Mutations in a minibinder against a Chitinophagaceae DinB-like protein

The target is a DinB-like domain-containing protein from Chitinophagaceae, and the sequence used may represent one domain of it. The binding site is largely helical, with exposed aliphatic and aromatic side chains among charged ones. All structures and binding effects described here come from computation rather than measurement.

Target sequence: MQNQHETIYELLNGFSEEQLRQRIHNDKWSPFEQVAHLVSYQPVFLQRMQIIQQENDPLFGRYIADNDPAFIADCKRPLSELLDGLRSQRTDITNYLFGLTDASVRKTGRHPKYGLLTIAEWTEFFLLHEAHHLFSIFMLTRSTAPG

Starting binder sequence: NNEERYLRFKSAMKKKSKESKSIYEHLGYYFGPSTLAISLVFEMMIIVAEAEVLGKPNIEAVEKAKEKFENLNVKSPVLKEFFEEFLKRLQ

This is the structural model for those sequences.
């Protein structure tokens, strides 16, 4: 939780923002768009965790980044602002989760694909989802790396 | 270079087991089959990333990860799809 997102700085090192904005495949996100998605998703995840605390087994719809005005706006922001946002949002998520009691961590919400998940399971899938996007950035940047 | 970037990626993915003490302690007390399956998906990501840098897969690591994943009898279609996605990249 506190460290996984920091990998993004290592993966982007050595690339200009212009390079990162280029789609290697016309129909697939660039490394920059992958970063923007991670940033736009974090407030959505936090809001879902908060709703699980407030409601009894809430049902969530699918999150589709291309339809999210926040993602569209984030794609227009400077990379440095996105990276600062990624860190500050992660601090907010971490502080929220640290403040939960054992009973609160066991509360559940229904994911549209994964079914009924505890806060702990939501958190594990959040980290998996992020790791998958970090892997995508690694793969996209390996083909254009200097050397 | 690609090797240095791989080592940084590998280090970050392995830190999942060293996530913040309080969150890890909560997740650890609710340890279950999905946690183990997710860990194996992370392991496959690392194996694929290593193979991309070295130009060849670590066959022993691949076979061990496959055996462990089968033994968990994972019921989640999403976790199965993630594991298979990375496995296919090695073929």
């Amino acid at each position: 939780m506190q460290n996984q997102h920091e990998t993004i700085y290592e993966l982007l090192n050595g690339f200009s923002e212009e390079q990162l904005r280029q789609r290697i495949h016309n129909d697939k996100w660039s490394p920059f768009e992958q970063v923007a998605h991670l940033v736009s998703y974090q407030p959505v995840f936090l809001q879902r965790m908060q709703i699980i605390q407030q409601e009894n087994d809430p049902l969530f719809g699918r999150y589709i980044a291309d339809n999210d005005p926040a993602f569209i706006a984030d794609c227009k922001r400077p990379l440095s602002e996105l990276l600062d946002g990624l860190r500050s949002q992660r601090t907010d998520i971490t502080n929220y989760l640290f403040g939960l009691t054992d009973a609160s961590v066991r509360k559940t919400g229904r994911h549209p694909k994964y079914g009924l998940l505890t806060i702990a399971e939501w958190t594990e899938f959040f980290l998996l989802h992020e790791a998958h996007h970090l892997f995508s950035i690694f793969m996209l940047t390996r083909s254009t790396a200097p050397g | 270079n690609n090797e240095e970037r791989y080592l940084r990626f590998k280090s970050a993915m392995k830190k999942k087991s060293k996530e913040s003490k309080s969150i890890y302690e909560h997740l650890g007390y609710y340890f279950g089959p999905s946690t183990l399956a997710i860990s194996l998906v992370f392991e496959m990501m690392i194996i694929v990333a290593e193979a991309e840098v070295l130009g060849k897969p670590n066959i022993e690591a691949v076979e061990k990860a496959k055996e462990k994943f089968e033994n968990l009898n994972v019921k989640s279609p999403v976790l199965k799809e993630f594991f298979e996605e990375f496995l296919k990249r090695l073929q």

The 91-residue binder engages the target through helices 1, 2 and 4. Each mutant is made from, and compared with, the working design, meaning the best binder so far. Mutations always refer to the binder.

R5Y+L79N leaves predicted binding about where it was. In helix 1, R5 hydrogen-bonds to target T141, whereas Y5 lies against target F15, F138 and P146. In helix 4, L79 contacts target F125, whereas N79 hydrogen-bonds to target E124. The exchanges may offset each other, and neither is kept.

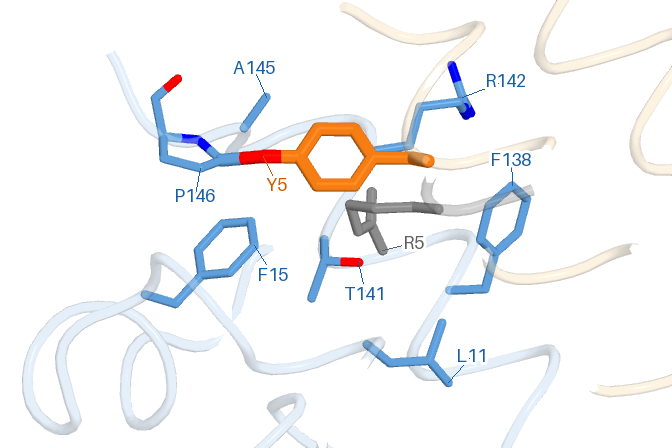
R5Y near target F15, F138, T141 and P146, with the old side chain gray, the new one orange and target residues blue. The close-ups each come from a single predicted structure, whose polar contacts are dashed; the description keeps to bonds found in a majority of the models.

For Y30F+A49G, the prediction is weaker binding. Loop position 30 has no stable target contact with either ring. A49, in helix 2, rests on target F135 and F138, while glycine only grazes F138, and the binder shifts. Losing a methyl group and some helix stability could explain this, although the mutations are not tested separately.

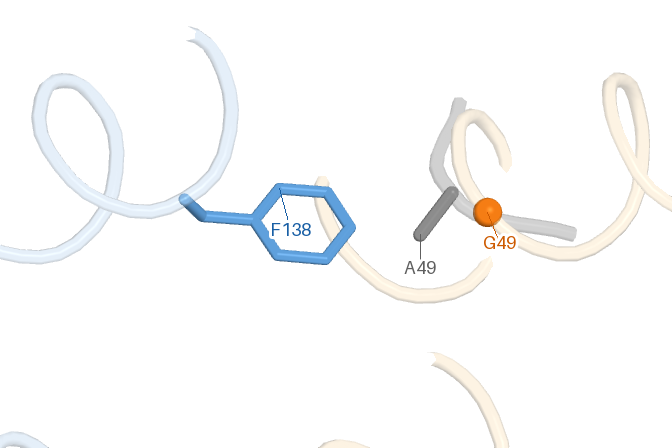
A49G beside target F138, with the old binder overlaid on the new pose.

When introduced into helix 4, E85S has essentially no effect on predicted binding. The shorter serine gives up the glutamate's hydrogen bond to target H132, so that bond appears dispensable.

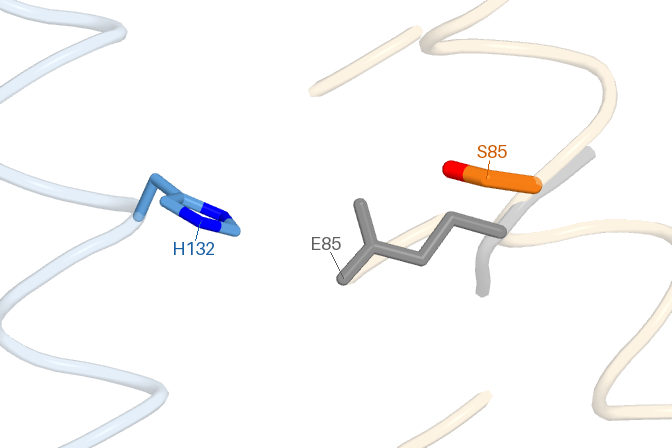
E85S beside target H132.

The binder is next changed by V48E in helix 2, and modelled binding is impaired. Valine sits against target F135, but glutamate finds no lasting partner, and binder F86 also loses target H132 and F135. A carboxylate is probably ill suited to this aromatic surface.

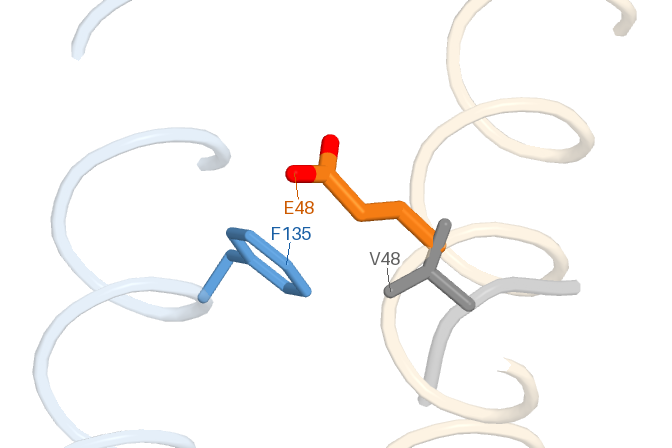
V48E beside target F135.

The I23M variant keeps its predicted affinity. This helix 1 position still touches target M1, L97 and F98, and methionine also reaches T94. Either hydrophobic side chain seems adequate, and isoleucine stays.

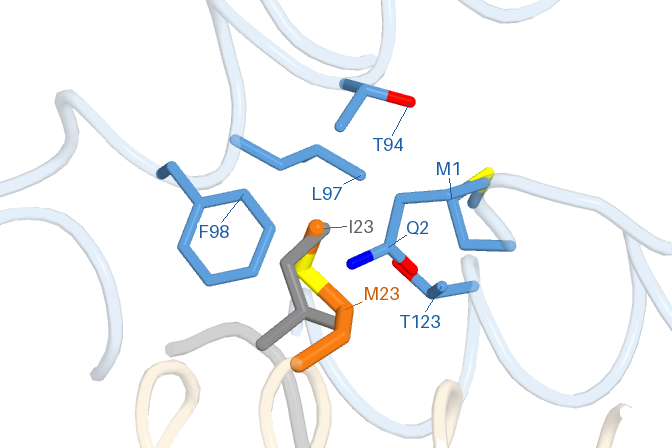
I23M among target M1, T94, L97 and F98.

T35V+E52W, both in helix 2, moves predicted binding neither up nor down. T35 only brushes target E124, and valine makes no regular contact. W52 retains the glutamate's contacts with target M139 and R142 but cannot form its salt bridge to R142. The pair is not adopted.

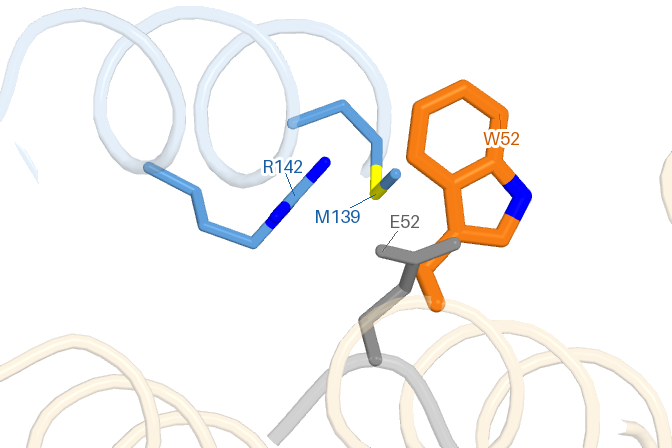
E52W beside target M139 and R142.

For H26Y, in helix 1, the computed verdict is worse binding. Histidine lightly touches target L100 and V105, tyrosine has no consistent partner, and binder I23 loses target L97. The larger ring may disturb neighboring packing.

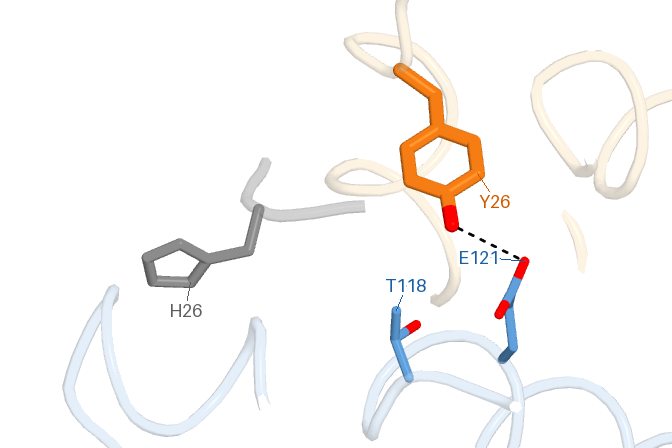
H26Y with target T118 and E121, the old binder overlaid on the new pose.

Placed at the same position, H26D impairs predicted binding. Aspartate makes no persistent target contact, and the binder adopts a different pose. A short acidic side chain may fit poorly beside this mostly nonpolar patch.

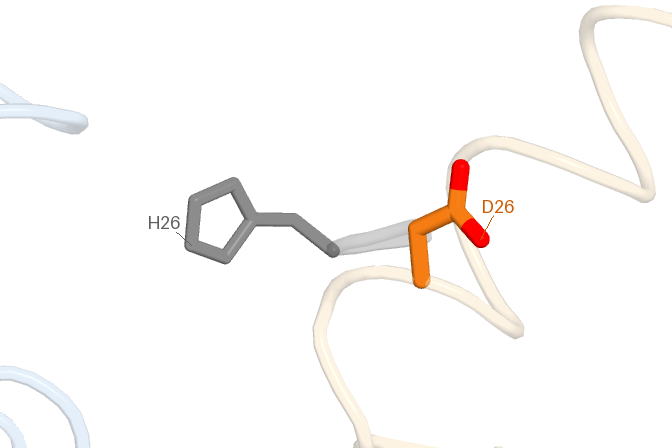
H26D, with the old binder overlaid on the new pose and no target residue near enough to draw.

With H26L, the expected result is weaker binding. Leucine reaches target F98, but binder I23 again loses target L97. Hydrophobicity alone therefore seems insufficient here, and the starting binder remains the working design.

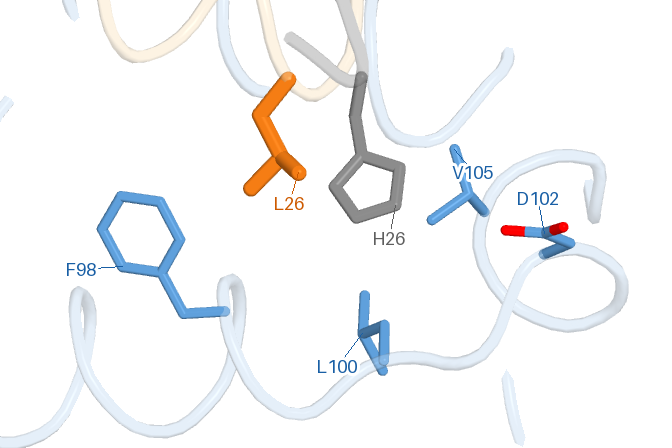
H26L near target F98, L100 and V105.

The R8M variant, in helix 1, retains its modelled affinity. Methionine lies against target E10 as arginine does, suggesting that this contact needs no positive charge. It is not kept.

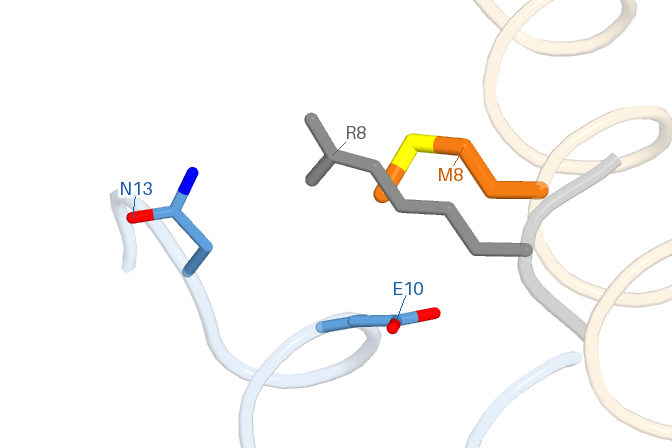
R8M near target E10 and N13.

K15A, also in helix 1, pushes predicted binding sharply upward. Neither lysine nor alanine has a stable target contact, and the added contact between binder E19 and target Q2 hardly explains so large an effect. Alanine favors helices and may help indirectly by stabilizing this lysine-rich stretch. K15A enters the working design.

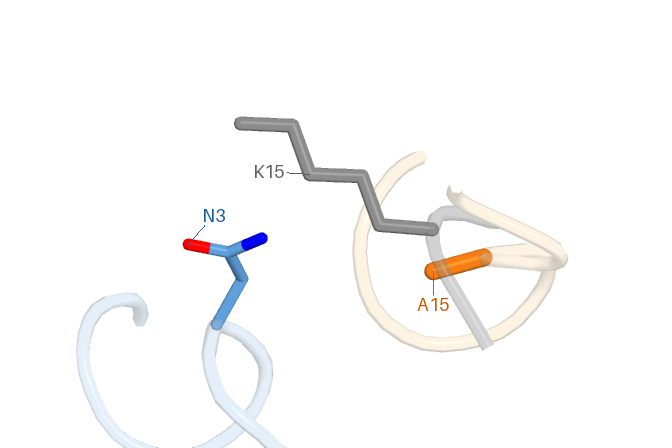
K15A near target N3.

For H26R+Y30F, the prediction is far better binding. In the K15A background, H26 contacts target F98 and hydrogen-bonds to the backbone of target L97, F98 and L100. R26 keeps only the F98 contact, and F30, like Y30, has no steady partner. However, the binder shifts: its R5 trades a hydrogen bond to target T141 for one to the N13 backbone and meets F15, while its R8 bonds to the target E10 backbone. This reseating may underlie the gain, which cannot be assigned to either mutation alone. Both join K15A in the working design.

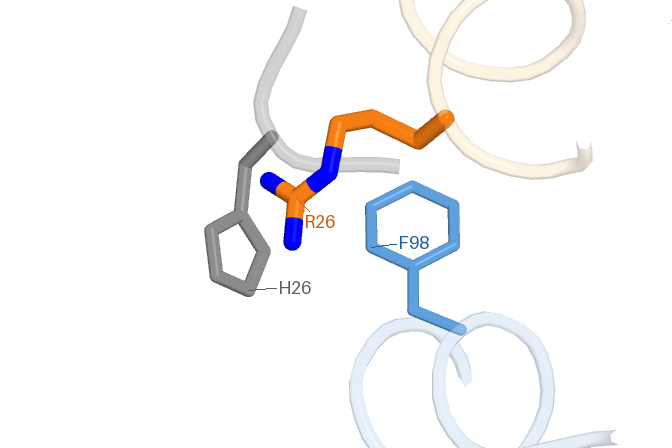
H26R beside target F98, with the old binder overlaid on the new pose.

When introduced alone into this design, E52W severely impairs predicted binding. Tryptophan touches target M139 and R142, but the salt bridge to R142 is gone, as are the bonds from binder R5 and R8 to the target N13 and E10 backbone. Since E52W is tolerated alongside T35V in the starting binder, its cost may depend on the shifted pose.

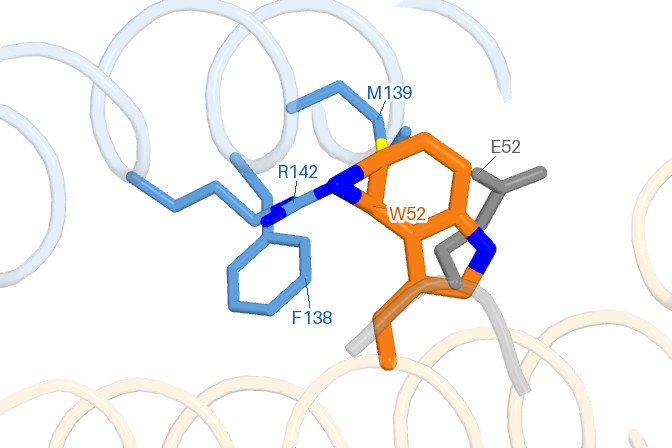
E52W near target F138, M139 and R142.

The binder is then changed by N2K+E52W, with a large loss in computed binding. N2, in helix 1, rests against target R142, whereas lysine makes no lasting contact, possibly through charge repulsion. W52 touches target F138 and R142 without a salt bridge, and binder R5 again loses target N13. E52W alone is already very costly, so the effect of N2K is unclear.

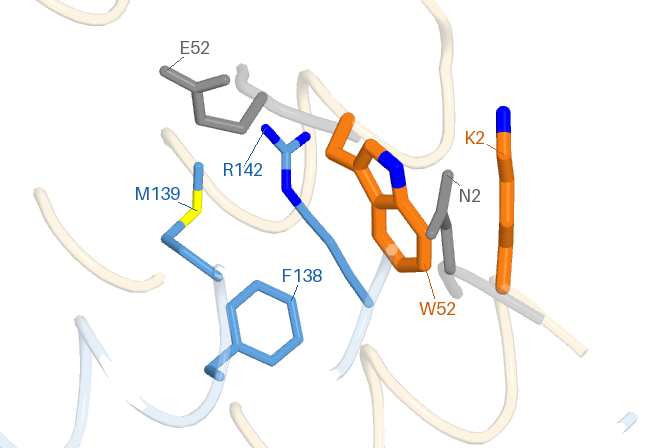
E52W and N2K near target F138, M139 and R142.

The R5Y+L79Y variant loses much of its predicted affinity. Y5 preserves most of the arginine's contacts and hydrogen-bonds to target T141, but lacks the bond to the N13 backbone. Y79 keeps the leucine's contact with target E124, adds a hydrogen bond to it and reaches L128. Elsewhere, binder F9 and K16 lose target L134, and binder E19 loses its salt bridge to target R90. Disturbance along helix 1 may outweigh the new contacts, though neither mutation can be singled out.

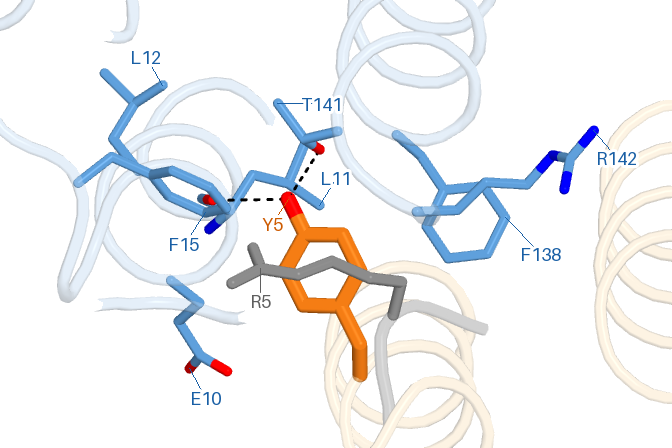
R5Y near target L11, F15, F138, T141 and R142.

R8K+F86Y leaves predicted binding essentially level. Lysine preserves the arginine's hydrogen bond to the target E10 backbone. In helix 4, tyrosine stays against target F135 and hydrogen-bonds to H132, which phenylalanine simply touches. These conservative changes seem to preserve both roles and are not kept.

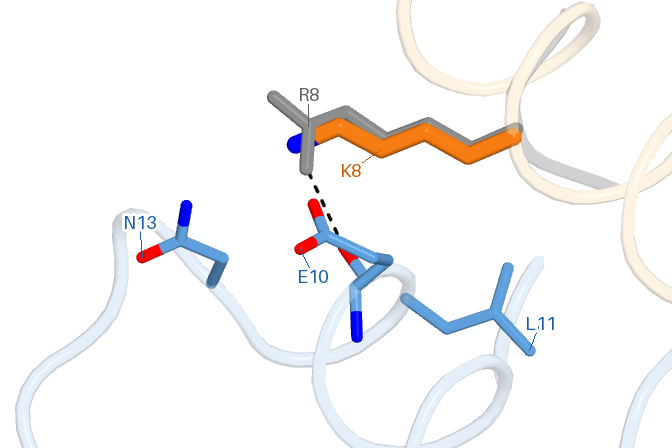
R8K near target E10, L11 and N13.

The best design overall is the starting binder with K15A+H26R+Y30F. Its interface is modelled with confidence, and it is predicted to bind far better than the start.

Final binder sequence: NNEERYLRFKSAMKAKSKESKSIYERLGYFFGPSTLAISLVFEMMIIVAEAEVLGKPNIEAVEKAKEKFENLNVKSPVLKEFFEEFLKRLQ

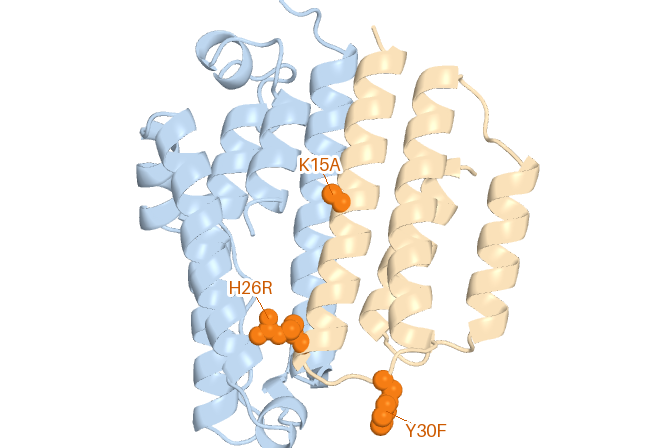
The final complex, with the target pale blue, the binder pale orange and side chains differing from the start as orange spheres.

Against this target, the predictions favor a hydrophobic center with polar contacts around it. Binder F9, M13, I38, V41, F42, M45, V48, A49, F82 and F86 cover the target helix running from L127 to F138, while binder I23 and L27 meet the patch around target F98. Most of these positions are untested, but V48 appears to need a nonpolar side chain, and position 23 accepts isoleucine or methionine. At the edges, the favored arrangement has binder R5 bonding to the target L11 and N13 backbone, arginine or lysine at position 8 reaching target E10, and binder K16, E19 and E52 pairing with target E130, R90 and R142, respectively. The largest predicted gains come from A15 and from R26 together with F30, even though positions 15 and 30 make no stable target contact in the final design. The predictions argue against glutamate at 48, against tyrosine, aspartate or leucine at 26, and against Y30F+A49G in the starting pose. In the final pose, they strongly disfavor tryptophan at 52 and paired tyrosines at 5 and 79.